Biochemist: A lone phenylalanine sits among the charged and aliphatic side chains of this site on the LpdD-like chaperone-like domain-containing protein from Paucilactobacillus wasatchensis.

The target sequence is: MNVVVRFNVTKENYTMTAEVRTVGPDLTITVTGGDNPHVGTITAITDGTDFQTIQYPSHDGRLHKDNFISERIARQIQHHLTGSATVMAGVHVNHITKKQIAAAAPMSDNLAKQINDWLQQHPIEVKQPIYYGKNEQPH

The starting design, a 67-residue minibinder, is: MEYRFEEEGNILYVYAKKVKDGKTYKGRLDMYFDDDGEIVDYKMKAKNPSEFKELVKDFIDFVMEFS

The predicted pose of the binder on its target:
Amino acid sequence: MNVVVRFNVTKENYTMTAEVRTVGPDLTITVTGGDNPHVGTITAITDGTDFQTIQYPSHDGRLHKDNFISERIARQIQHHLTGSATVMAGVHVNHITKKQIAAAAPMSDNLAKQINDWLQQHPIEVKQPIYYGKNEQPH
Amino acid sequence: MEYRFEEEGNILYVYAKKVKDGKTYKGRLDMYFDDDGEIVDYKMKAKNPSEFKELVKDFIDFVMEFS
Repeated sequence: MNVVVRFNVTKENYTMTAEVRTVGPDLTITVTGGDNPHVGTITAITDGTDFQTIQYPSHDGRLHKDNFISERIARQIQHHLTGSATVMAGVHVNHITKKQIAAAAPMSDNLAKQINDWLQQHPIEVKQPIYYGKNEQPH
Repeated sequence: MEYRFEEEGNILYVYAKKVKDGKTYKGRLDMYFDDDGEIVDYKMKAKNPSEFKELVKDFIDFVMEFS
């Protein structure tokens, strides 16, 4: 049975929401916010690997840049993972202000902290190694 | 990466700092907006502006998506 939890942060009259879903030892995290929530970028990470990011094209053909959010959160949760995580982001605010632009980084940090606090309070049980395992590279 | 922001009129000052391999990279990105809230220019204030631009590229790209 998978658990789904939501975390919110509101600054400068817009909200970012992180929906965290467990899939065994793994996490899917979807960060949306503003007037047109979507999925613009996907950042894949494990504990001890570099992340990889996919950027989808937008309606005007330019690549989405929500990786600023998805990568920022992925970096902060990486060392708390027991498996893989997929961090998806899509935040759009119509007529965004300078204050709203400036808020994006601390809002992302706030969500990452809420996720990390939750992971520490709800440790994910690691089952049979054949199907679940730590992605760890000893040196 | 640490970010700190200050706003003055139509300018957003973006202070960024990163420590990598014991070396500190820092600078200020000055972003200029028009009265409609659109970005019209940006400038780097850093010891090595080309290096600093690469450091904050993801933030610049993020902001330019709104223009």

How do they meet?

Structural biologist: The binder sets its strands and a helix against the target's helices and neighboring residues, around that phenylalanine, Phe68, and the stretch from Lys98 to Ala105. Every structure and effect here is computed, with no experimental confirmation. Each mutant is made from and compared with the incumbent, the best design so far.

Biochemist: What do F5H, in the first strand, and F66Y, in the helix, do together?

Structural biologist: They bring a large predicted loss. Binder Phe5 originally rests on the target's Ala102 and Ala105, and binder Phe66 on its His92 and Ile96. The mutant cannot be placed reliably. Both replacements add polarity to largely nonpolar contacts, but either could be responsible.

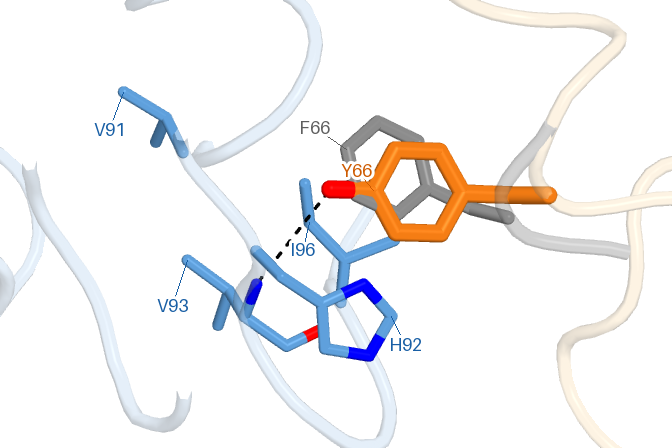
F66Y is shown near target Val91, His92, Val93 and Ile96, with the old side chain gray, the new one orange and target residues blue. These views use one predicted model apiece and draw its polar contacts as dashes; the text goes by what most predictions agree on, which may be fewer bonds.

Biochemist: And F5Q alone?

Structural biologist: It is predicted to be strongly deleterious, leaving no dependable binding arrangement. The target's Ala102 and Ala105 offer only methyl side chains, which probably suit a broad hydrophobic ring much better than an amide.

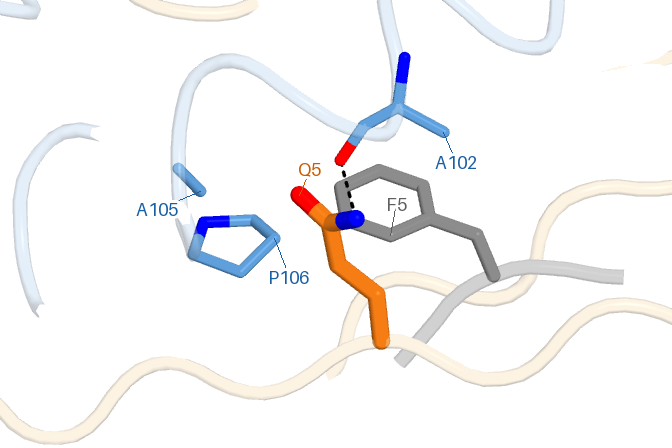
F5Q is shown with target Ala102, Ala105 and Pro106.

Biochemist: What about S67Q, at the binder's C terminus?

Structural biologist: That is a predicted gain, and the mutant becomes the incumbent. Serine and glutamine both only graze target Arg62, so the contacts do not explain it.

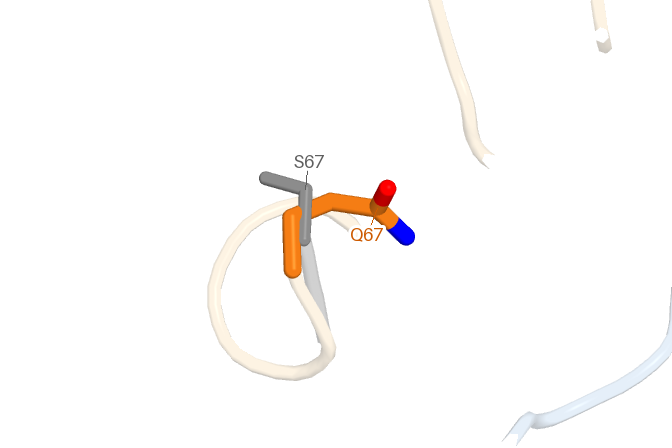
S67Q is shown with no target residue close enough to draw.

Biochemist: How does F59L, in the helix, fare?

Structural biologist: It is predicted to weaken binding. Binder Phe59 spans the target's Phe68 and Ile101, whereas leucine reaches only Phe68. Leucine is still hydrophobic, but seems too small to bridge the two.

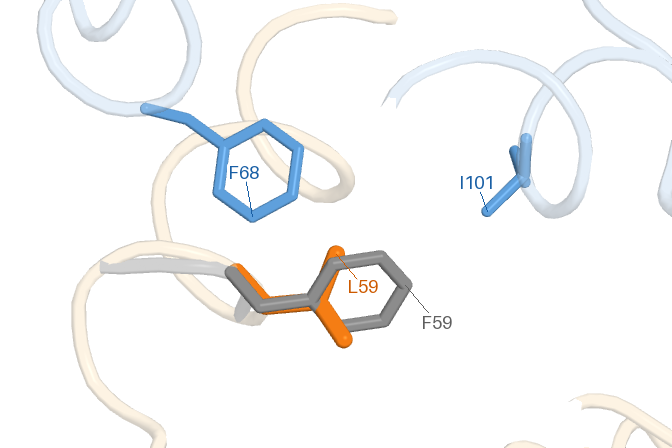
F59L appears with target Phe68 and Ile101.

Biochemist: Suppose F5I is paired with F62E, in the helix.

Structural biologist: The pair is predicted to destabilize the complex severely, and its geometry becomes uncertain. In the incumbent, binder Phe5 meets target Ala102, while binder Phe62 nestles against the target's Phe68, Ile69 and Ala104. Burying a carboxylate there should be costly, though F5I may contribute too.

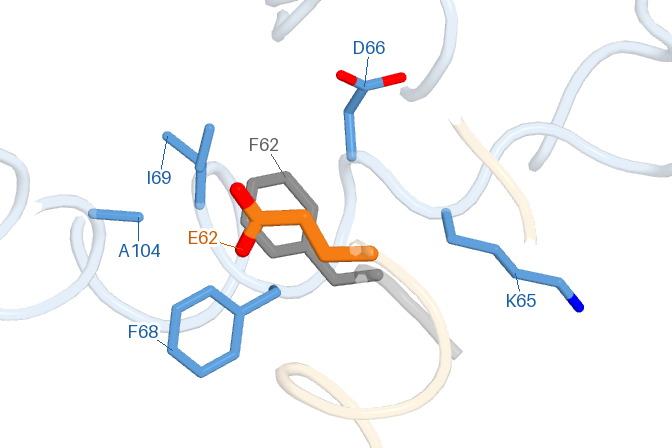
F62E is overlaid on the earlier pose, near target Phe68, Ile69 and Ala104.

Biochemist: What does D61N, also in the helix, do?

Structural biologist: It gives a predicted loss. Binder Asp61 forms a salt bridge with target Lys65. Asparagine, similar in size, still touches that lysine but loses the bridge, which suggests that the charge matters.

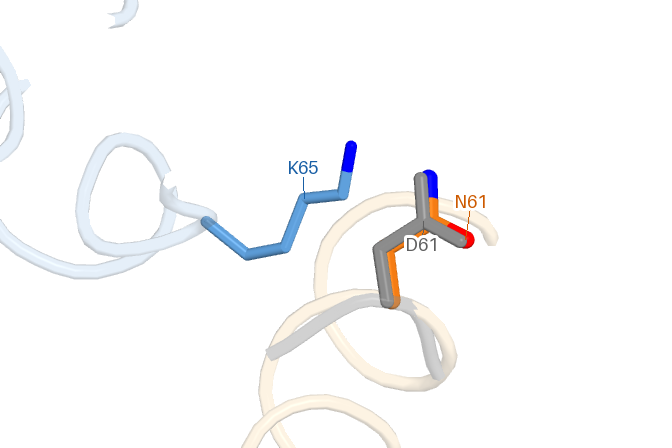
D61N is shown beside target Lys65.

Biochemist: And D61N together with F33Y, in the third strand?

Structural biologist: Here the predicted loss is large. Binder Phe33 touches the target's Lys98 and Ile101; tyrosine keeps only Lys98, and binder Asn61 has no lasting contact. The binder shifts: its Tyr3 leaves target Phe68 and Arg72 for Pro106, its Phe5 gains target Ala103 and Pro106, and its Met1 loses a backbone hydrogen bond to target Arg72. Since D61N alone costs less, the added hydroxyl probably does further harm.

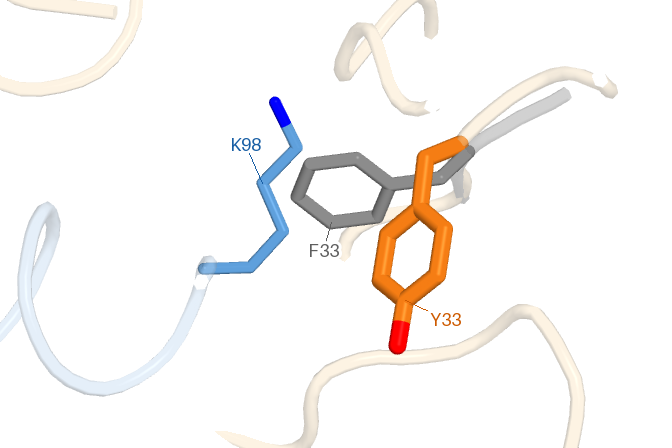
F33Y is shown by target Lys98, with the old binder laid onto the new pose.

Biochemist: What happens with E7A, in the first strand?

Structural biologist: Binding is predicted to weaken greatly. Alanine preserves the contact with target Lys98, but the salt bridge from binder Glu7 to target Lys99 disappears. These adjacent lysines appear to favor an acidic partner.

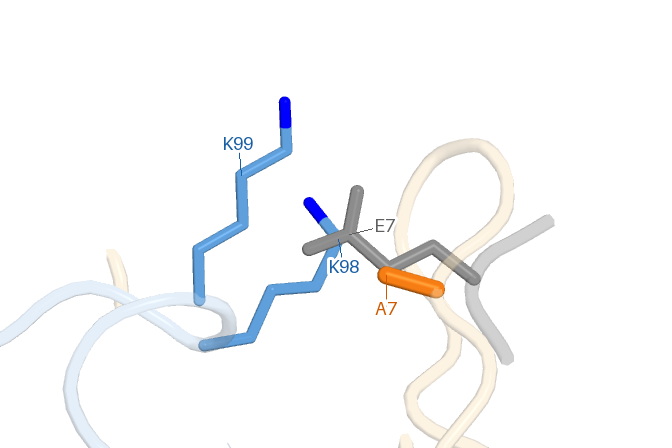
E7A appears with target Lys98 and Lys99.

Biochemist: How about E7Q with G37W, in a loop?

Structural biologist: That mutant is predicted to be highly deleterious, with no trustworthy placement. Glutamine cannot replace the salt bridge to target Lys99, and tryptophan adds bulk where binder Gly37 only brushes target Ile96. Lost charge, crowding or loop strain could each contribute.

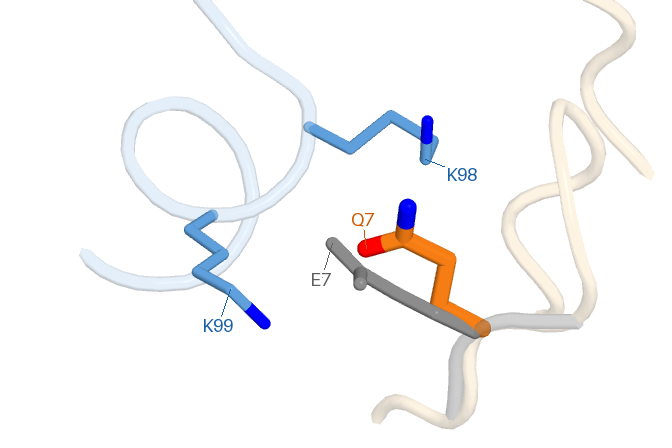
E7Q is overlaid on the earlier pose, beside target Lys98 and Lys99.

Biochemist: And Y3H, early in the first strand?

Structural biologist: It produces a large predicted loss. Binder Tyr3 lies against the target's Phe68 and Arg72, and histidine trades that packing for a hydrogen bond to Arg72. The binder also loses its Met1 hydrogen bond, its Asp61 salt bridge and its Leu12 contact with target Ile101, although its Glu7 gains packing against target Lys99. The larger ring probably helps seat the whole interface.

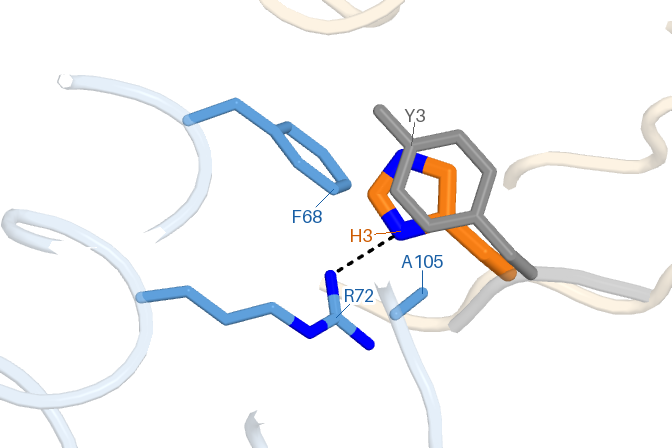
Y3H is shown with target Phe68, Arg72 and Ala105.

Biochemist: What comes of E38R, in a loop, with E65Q, in the helix?

Structural biologist: They are predicted to strengthen binding, and both join S67Q in the incumbent. Binder position 38 has no persistent target contact before or after. Binder Gln65 keeps the glutamate's packing against target Lys65 and the hydrogen bond to its backbone, but gives up the contacts with target His64. It also removes a negative charge near target Asp66. Relieved repulsion is plausible, but neither mutation is isolated.

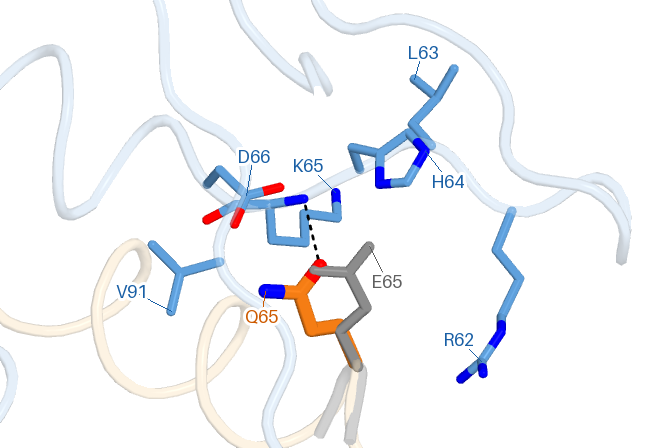
E65Q appears among target residues including His64, Lys65 and Asp66.

Biochemist: What about F33L with F62R?

Structural biologist: The complex is predicted to be greatly destabilized, and the binder finds no clear position. The binder's Phe33 and Phe62 both touch target Ile101, and this mutant removes both rings. Arginine also brings charge to the nonpolar patch at target Phe68, Ile69 and Ala104, as glutamate does, though neither appears as a single mutation.

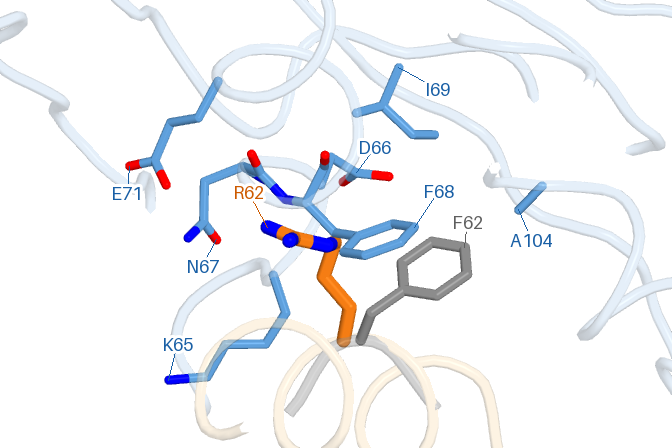
F62R is overlaid on the earlier pose, near target Phe68, Ile69, Glu71 and Ala104.

Biochemist: And F33A by itself?

Structural biologist: It is predicted to be deleterious. Alanine retains the contact with target Lys98 but loses target Ile101. Tyrosine loses that contact too, so the position seems to need both reach and a nonpolar tip.

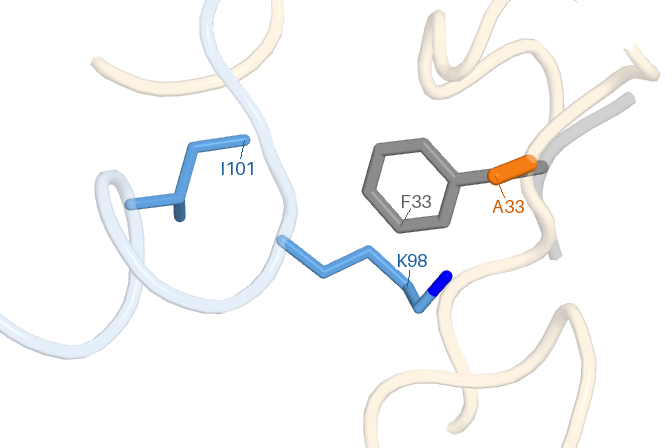
F33A is shown with target Lys98 and Ile101.

Biochemist: How does F5I fare with L12E, in the second strand?

Structural biologist: The predicted loss is large, and no reliable arrangement emerges. The binder gives up its ring over target Ala102 and Ala105, along with the leucine against target Lys98 and Ile101. Glutamate might suit the lysine, but hardly the isoleucine. The two effects cannot be separated.

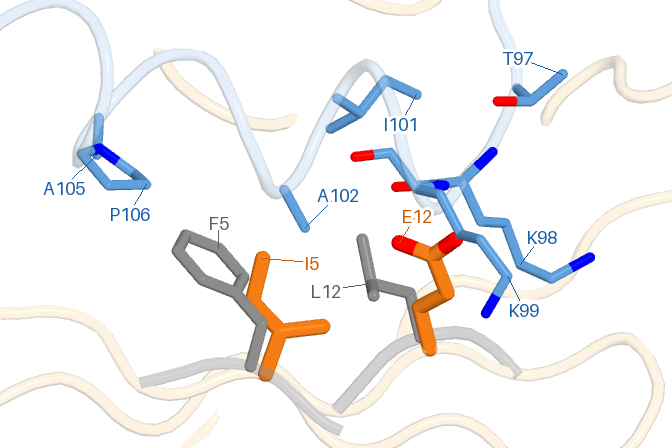
L12E and F5I are overlaid on the earlier pose, near target Lys98, Ile101, Ala102 and Ala105.

Biochemist: What of L12M with D58Y, in the helix?

Structural biologist: Together they are predicted to weaken binding sharply. Binder Met12 keeps target Ile101 and exchanges target Lys98 for Ala102. Binder Tyr58 removes a like charge near target Glu71, hydrogen bonds to it, and lies against it and target Phe68. That looks attractive locally, but the binder's Met1 hydrogen bond and Glu7 salt bridge vanish, perhaps outweighing the new contacts.

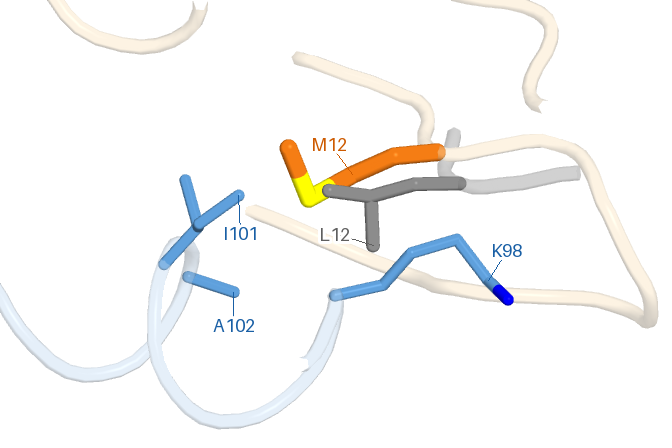
L12M appears with target Lys98, Ile101 and Ala102.

Biochemist: And D34N, in a loop, with M44I, in the fourth strand?

Structural biologist: They are predicted to be roughly neutral, so the incumbent stays. Neither position engages the target steadily, before or after. Elsewhere the binder's Leu12 and Phe59 lose target Ile101, and its Phe66 loses target His92, so a lost contact need not carry a net cost.

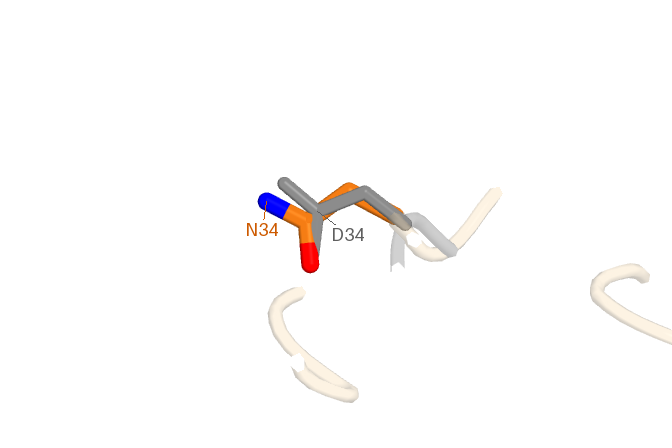
D34N is shown with no target residue near enough to draw.

Biochemist: What do L55M and V63A, both in the helix, do?

Structural biologist: They are predicted to stabilize the complex, and both enter the incumbent. Neither residue at binder position 55 makes a sustained target contact, and binder Ala63 touches target Ile101 as valine does. Binder Phe62 now reaches Ile101 too, while binder Leu12 trades it for target Ala102. The smaller side chain may let its neighbors settle, but L55M could also be responsible.

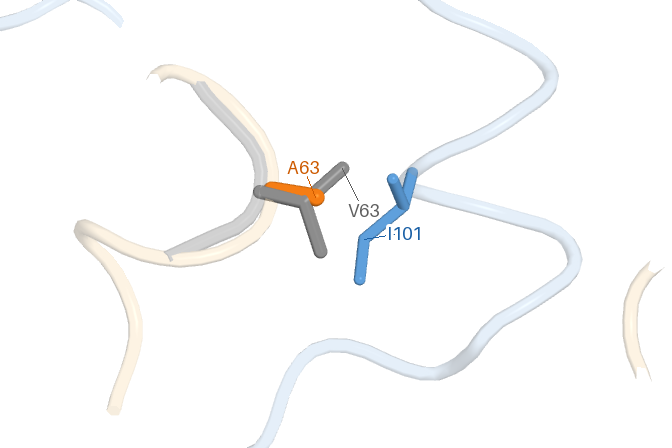
V63A is shown beside target Ile101.

Biochemist: How about F5L with D58S?

Structural biologist: That combination is predicted to be strongly deleterious. Binder Leu5 keeps target Ala102 but misses Ala105, which binder Tyr3 also loses. Binder Ser58 still touches target Phe68 and removes the like charge near Glu71. Reduced coverage of the alanines seems the likelier cause, though the mutations are not separated.

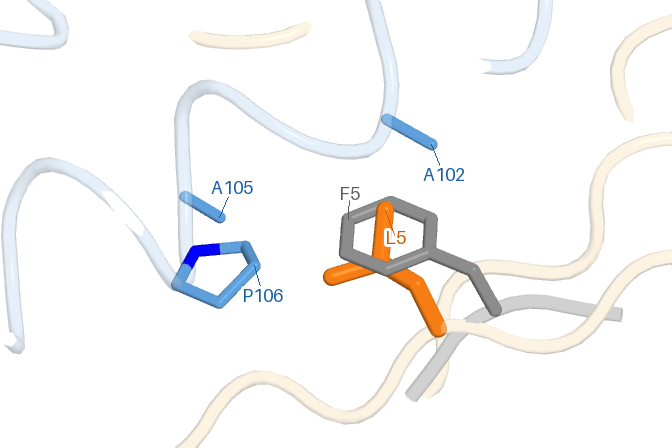
F5L appears with target Ala102, Ala105 and Pro106.

Biochemist: Which design is best overall?

Structural biologist: The one carrying E38R, L55M, V63A, E65Q and S67Q. It shows a large predicted gain over the start and a confidently modelled interface.

Its sequence is: MEYRFEEEGNILYVYAKKVKDGKTYKGRLDMYFDDDGRIVDYKMKAKNPSEFKEMVKDFIDFAMQFQ

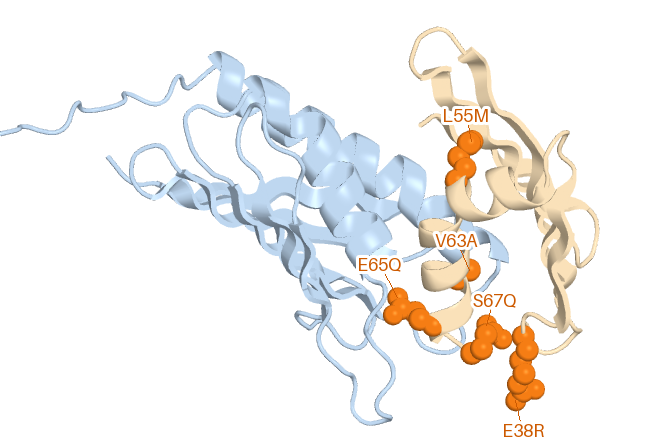
The final complex is shown with the target pale blue, the binder pale orange and side chains that differ from the start as orange spheres.

Biochemist: So what does this target want from a binder?

Structural biologist: The predictions favor an aromatic core. The binder's Phe59 and Phe62 bridge target Phe68 and Ile101, its Phe33 covers target Lys98 and Ile101, its Phe5 lies over target Ala102 and Ala105, and its Tyr3 meets target Phe68 and Arg72. Single mutations support the rings at binder positions 3, 5, 33 and 59. The case for binder Phe62, and for Phe66 against target His92 and Ile96, rests on contacts and paired mutations.

Around that core, the predictions favor acids facing lysines: binder Glu7 by target Lys98 and Lys99, and binder Asp61 by target Lys65. A neutral amide at binder position 65 and a small residue at 63 are compatible with gains, though each comes with a second mutation. What they disfavor is shrinking the core rings, putting polar or charged groups into their nonpolar contacts, and neutralizing the acids that form salt bridges.